Biochemist: Which surface does this minibinder cover on the cyanobacterial ribosomal protein S18-alanine N-acetyltransferase?

Target: MADVPALVELDRRSLGGLWSAAGYCREIDSPNSCLRVLNHRSQADRLEPSTATIEAIDRLGLGCYWAILDEAHITVLGIDPRYQRRGLGRWLLIQLLEEACQRGLTRATLEVRPSNPVALHLYQSFGFEVLGHRKRYYPDGEDALILWQNSLKTTTFQENLSHRRTAAAAQLAQQGWQIVGQKDVANRT

Starting binder: SKKLKAYLEIIEERIDALDVSKKEKKKYKKLIKEAKSPEELAELVEKFFPDGEGQNFIRIIFRYF

Structural biologist: It covers strands bearing the target's W66, I68, H73 and E111, neighbouring loops, and a helix carrying R26 and E27. All structures and binding effects here are predicted, not measured. Changes are in the binder, and the partners they touch are target residues.

Biochemist: Take A to S at position 6, R to K at 14 and I to K at 60. A6 touches L69, R14 pairs with E27, and I60 rests on W66, I68 and H73. Is binding sacrificed?

Structural biologist: Yes, predicted strength falls sharply. K14 keeps E27 and K60 pairs with E111, but losing hydrophobic cover over W66 and I68 may contribute.

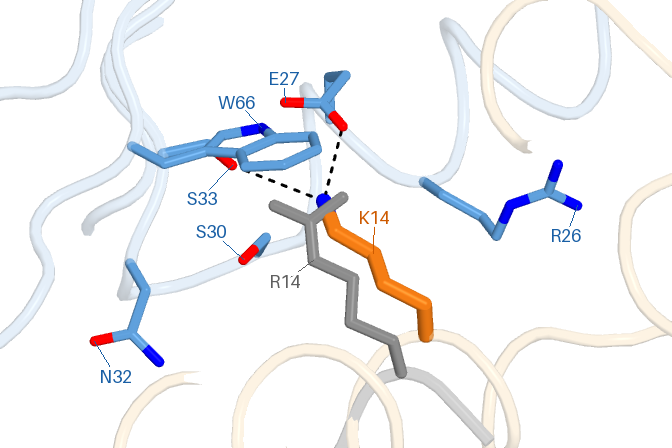
R to K at position 14, old side chain gray and new orange, with target residues including E27 and W66 in blue. Here and below, any dashes link polar atoms that lie close in one sampled model; the description keeps to bonds found in a majority of the models.

Biochemist: What is the impact of R to L at position 14, I to S at 60 and Y to K at 64? Y64 hydrogen-bonds to E71 and H73.

Structural biologist: Predicted binding decreases greatly. The mutant has no reliable placement, so contacts cannot explain why.

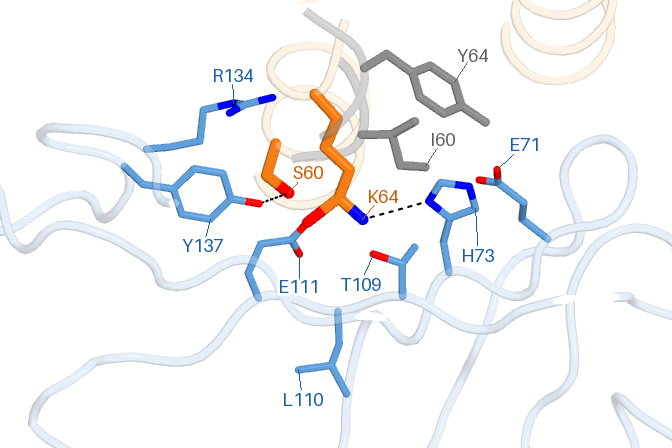
Y to K at position 64 and I to S at 60, near target E71 and H73.

Biochemist: Good or bad: A to D at position 6, R to N at 14 and F to V at 57, where F57 lies against W66?

Structural biologist: Very bad, as modelled. The pose is uncertain, though shorter side chains might leave W66 uncovered.

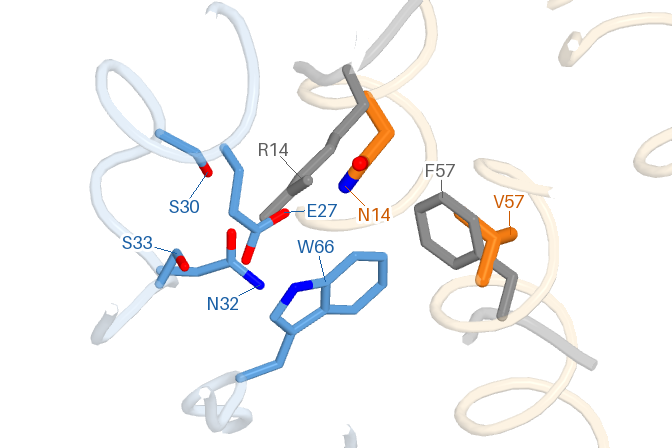
R to N at position 14 and F to V at 57, overlaid on the earlier pose near target E27 and W66.

Biochemist: K3 pairs with E71, Y7 grazes I68, and I10 meets N32 and I68. Do K to S at position 3, Y to R at 7 and I to V at 10 improve or worsen binding?

Structural biologist: They worsen predicted binding severely, leaving no dependable pose to interpret.

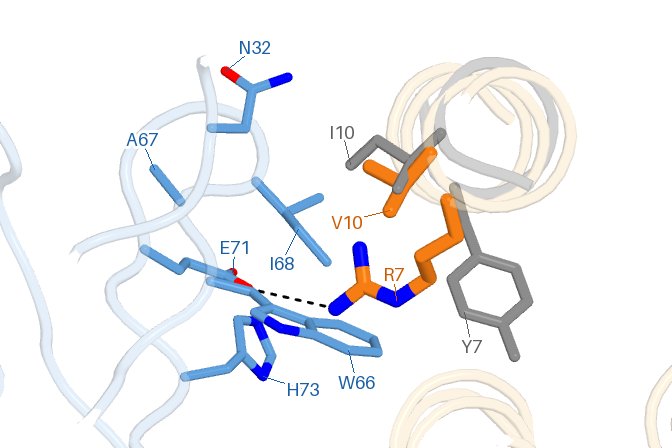
I to V at position 10 and Y to R at 7, near target N32 and I68.

Biochemist: E53 touches W19 and W66 and pairs with R26. Is E to Q at position 53 deleterious?

Structural biologist: No, it is predicted to be advantageous, and becomes the reference we build on. Q53 hydrogen-bonds to R26, E27 and the G23 backbone. An amide both donates and accepts hydrogen bonds, probably suiting these mixed charges better than an acid.

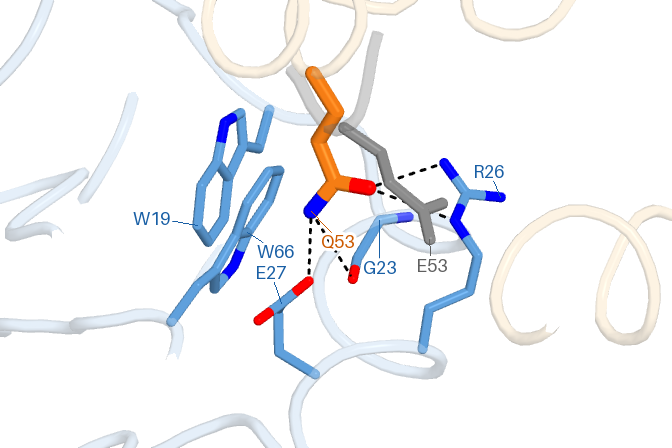
E to Q at position 53, near target G23, R26 and E27.

Biochemist: Y7 now touches I68, A17 meets R26, and R59 engages E111 and Y137. Do Y to L at position 7, A to G at 17 and R to H at 59 damage the interface?

Structural biologist: No, modelled binding benefits, and all three are kept. H59 hydrogen-bonds to E111 and touches Y137 and I146, while L7 and G17 make little contact. No single change can be credited.

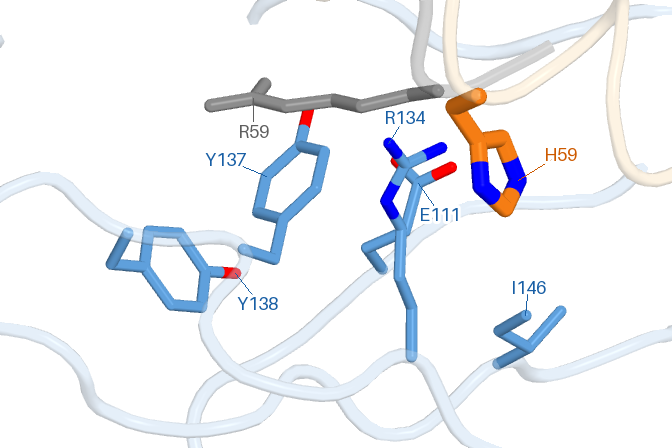
R to H at position 59, near target E111, Y137 and I146.

Biochemist: I10 meets N32 and I68, N56 meets W19, W66 and T75, and F57 meets W66. Do I to F at position 10, N to Q at 56 and F to M at 57 sacrifice strength?

Structural biologist: No, predicted strength improves, making this the reference. F10 adds W66, Q56 reaches the T75 backbone, and M57 retains W66. Aromatic packing and the longer amide may both help.

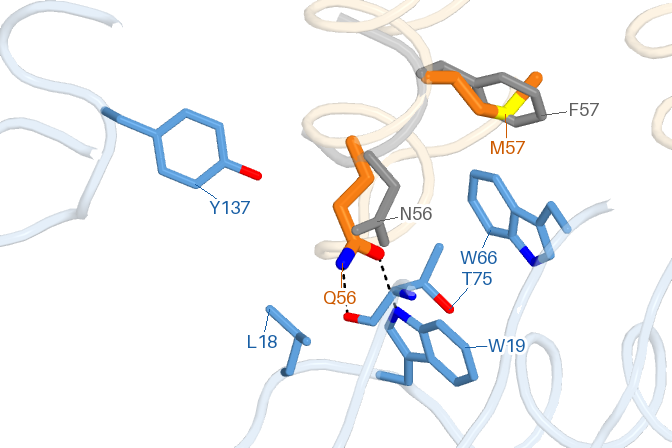
N to Q at position 56 and F to M at 57, near target W66 and T75.

Biochemist: F49 touches R26, D51 bonds to S20 and R26, and Q53 bridges R26 and E27. What follows from F to Y at position 49, D to E at 51 and Q to M at 53?

Structural biologist: Computed binding decreases. E51 has no lasting partner and M53 packs without hydrogen bonds, suggesting that the polar network matters.

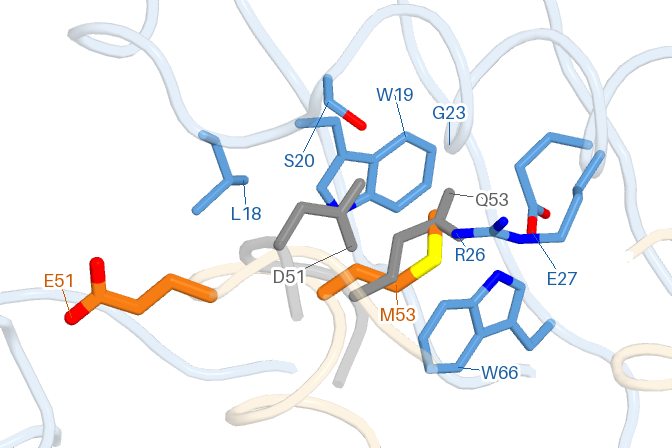
Q to M at position 53 and D to E at 51, near target S20, R26 and E27.

Biochemist: Good or bad: I to L at position 60, over W66, I68 and H73?

Structural biologist: Neither, by prediction, so the reference stays. L60 keeps W66 and H73, apparently enough packing.

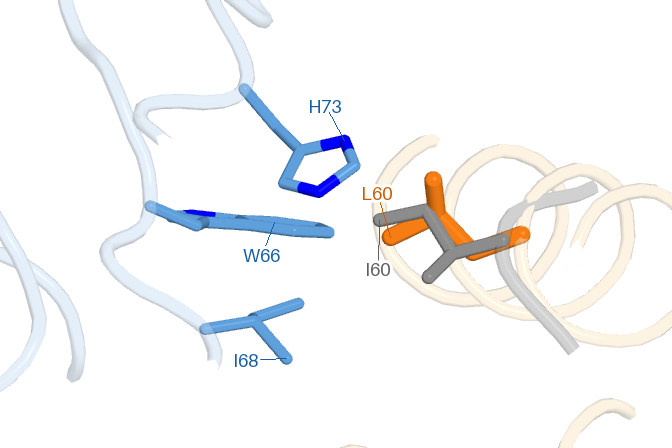
I to L at position 60, near target W66, I68 and H73.

Biochemist: Combine that change with K to R at position 30, outside the interface, and H to Q at 59, beside Y137. Better or worse?

Structural biologist: Predicted binding looks neutral, and nothing is kept. Q59 retains Y137 and hydrogen-bonds to R134, suggesting a tolerant position.

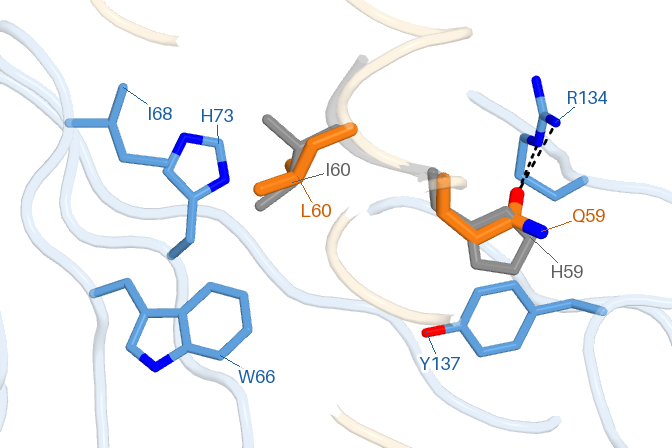
I to L at position 60 and H to Q at 59, near target H73, R134 and Y137.

Biochemist: M57 and I60 cover W66, while R63 bonds to H73 and E111. Are M to Y at position 57, I to T at 60 and R to W at 63 deleterious?

Structural biologist: Yes, strongly so in the prediction. T60 keeps only H73, and W63 lies against W148. Lost packing and the missing E111 salt bridge are both plausible causes.

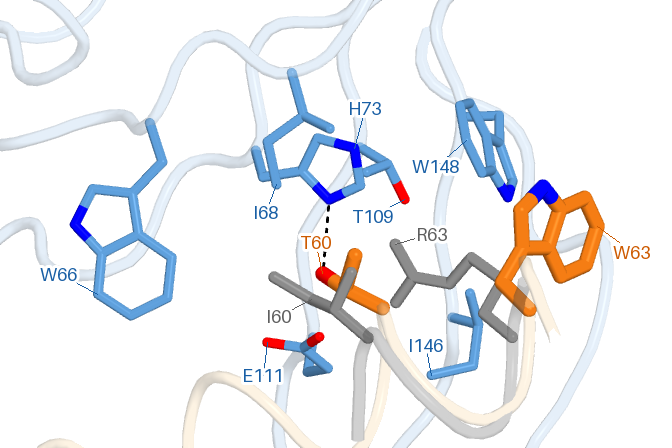
R to W at position 63 and I to T at 60, near target H73, E111 and W148.

Biochemist: K3 grazes L69, E13 meets S30 and P31, and I60 covers its usual patch. Do K to Y at position 3, E to D at 13 and I to Y at 60 harm the interface?

Structural biologist: No, binding is expected to hold, and the reference stands. Y60 preserves the isoleucine's partners, so a ring seems to fit. Y3 adds contacts without evident net gain.

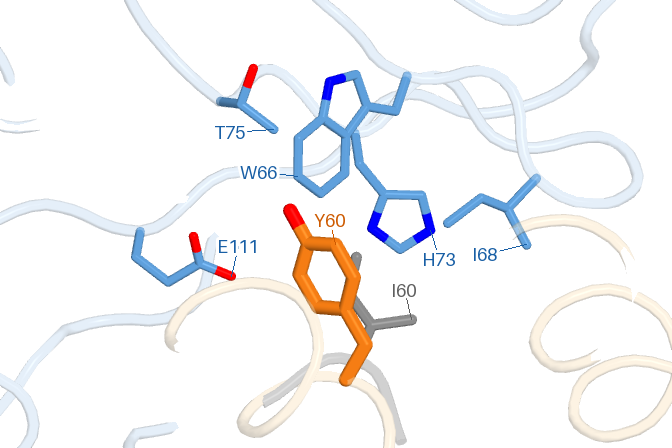
I to Y at position 60, near target W66, I68 and H73.

Biochemist: Does H to L at position 59, against Y137, cost strength?

Structural biologist: No, predicted strength is preserved, though the change is not kept. L59 also touches E111, R134 and I146, so extra contacts need not help.

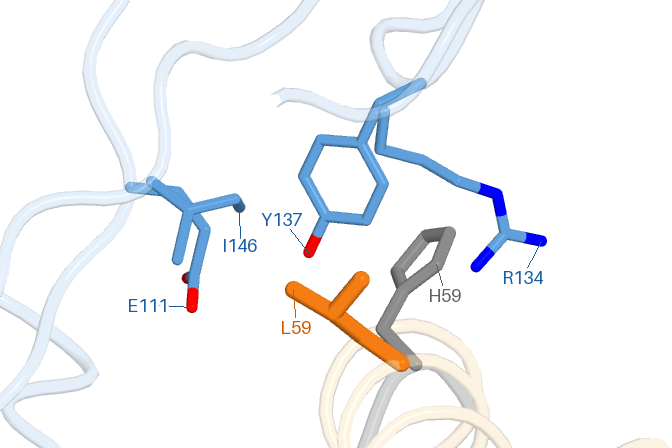
H to L at position 59, near target E111, Y137 and I146.

Biochemist: G17 skims R26, Q53 bonds to R26 and E27, and Q56 to W19 and T75. What is the impact of reverting G to A at position 17, Q to E at 53 and Q to N at 56?

Structural biologist: Modelled binding decreases. E53 pairs with R26 but loses the G23 and E27 hydrogen bonds, and N56 loses its own, consistent with the glutamines helping.

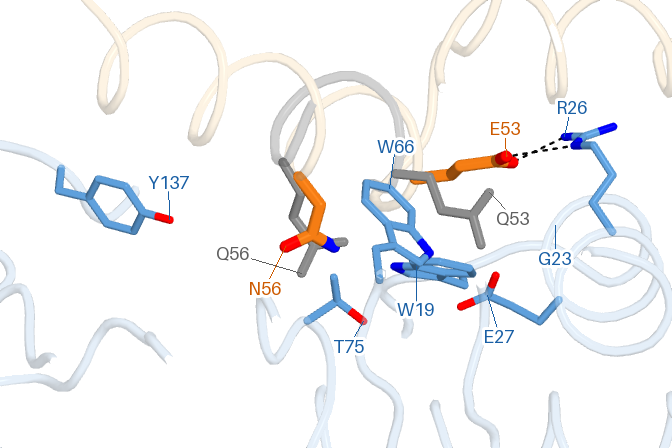
Q to E at position 53 and Q to N at 56, near target R26, E27 and T75.

Biochemist: E13 bonds to S30, R14 to E27, and D51 to S20 and R26. Good or bad: E to Q at position 13, R to L at 14 and D to Y at 51?

Structural biologist: Bad, as computed. L14 merely touches R26 and Y51 touches S20, so the lost salt bridges may be responsible.

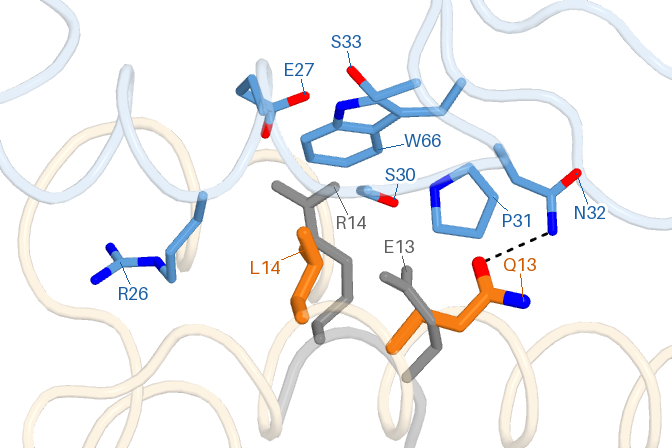
R to L at position 14 and E to Q at 13, near target E27, S30 and N32.

Biochemist: F10 meets N32, W66 and I68, E13 meets S30, and Q53 bridges R26 and E27. Do F to W at position 10, E to D at 13 and Q to M at 53 help or hurt?

Structural biologist: They hurt predicted binding badly. W10 keeps the same partners and D13 bonds to N32. Losing the amide at 53 is again a suspect.

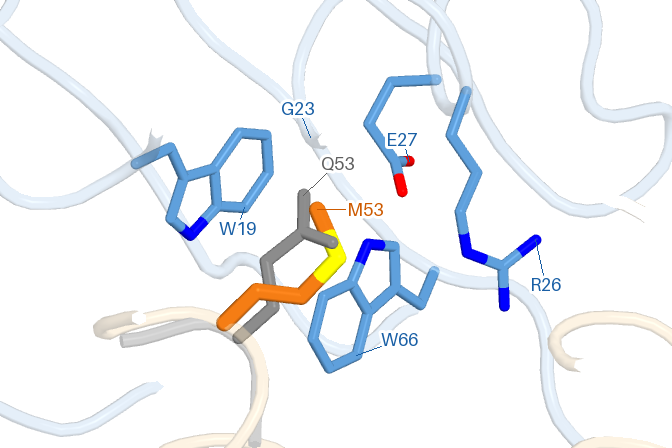
Q to M at position 53, near target W19, R26 and E27.

Biochemist: Y64 touches I68 and bonds to E71 and H73. Is Y to H at position 64 deleterious?

Structural biologist: No, it is predicted to be neutral, leaving the reference unchanged. H64 keeps the E71 hydrogen bond, which may suffice.

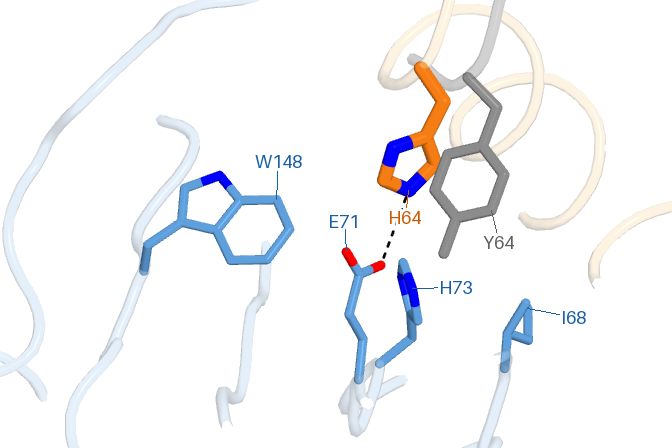
Y to H at position 64, near target E71 and H73.

Biochemist: E13 bonds to S30, while D51 and Q53 share R26. Do E to D at position 13, D to P at 51 and Q to E at 53 damage the interface?

Structural biologist: Yes, modelled binding suffers greatly. P51 disengages, and E53 brings its negative charge near E27, probably causing repulsion.

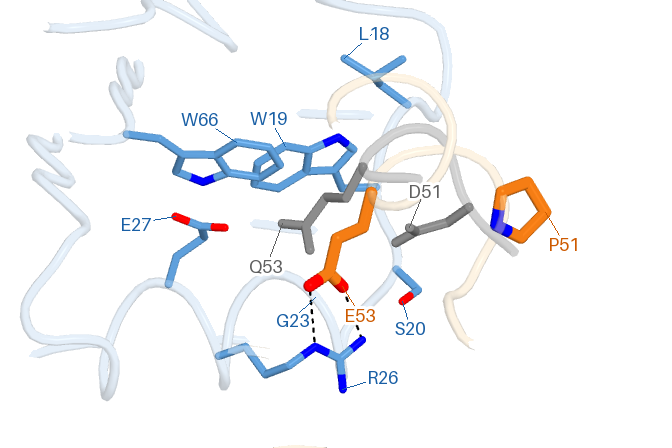
Q to E at position 53 and D to P at 51, near target S20, R26 and E27.

Biochemist: Which design comes out best?

Structural biologist: The one carrying L7, F10, G17, Q53, Q56, M57 and H59. It is predicted to bind far better than the start, with a confidently modelled interface.

Final binder: SKKLKALLEFIEERIDGLDVSKKEKKKYKKLIKEAKSPEELAELVEKFFPDGQGQQMIHIIFRYF

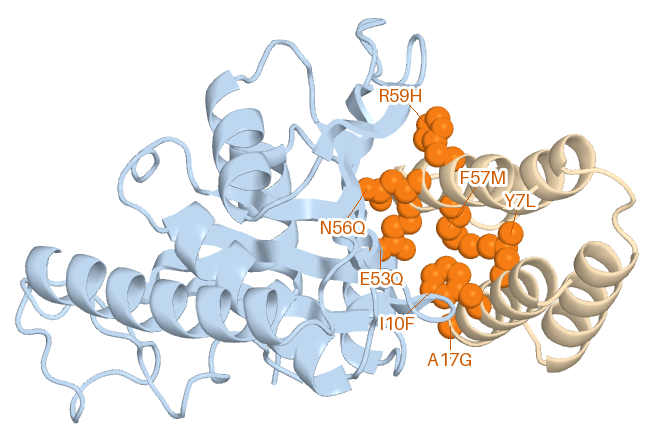
The final complex, target pale blue and binder pale orange, with changed side chains as orange spheres.

Biochemist: What does this target want from a binder?

Structural biologist: The predictions favor glutamine at position 53, facing the target's R26 and E27, the only gain traced to a single change. They also favor the binder's F10, M57 and a sizeable hydrophobic residue at 60 around the target's W66, with Q56 hydrogen-bonding alongside. The binder's R14, D51 and R63 appear worth keeping for their salt bridges, though that evidence comes from combined changes. Positions 59 and 64 tolerate some variation.

They disfavor an acid at 53 and, less certainly, methionine there or a small polar or charged residue at 60.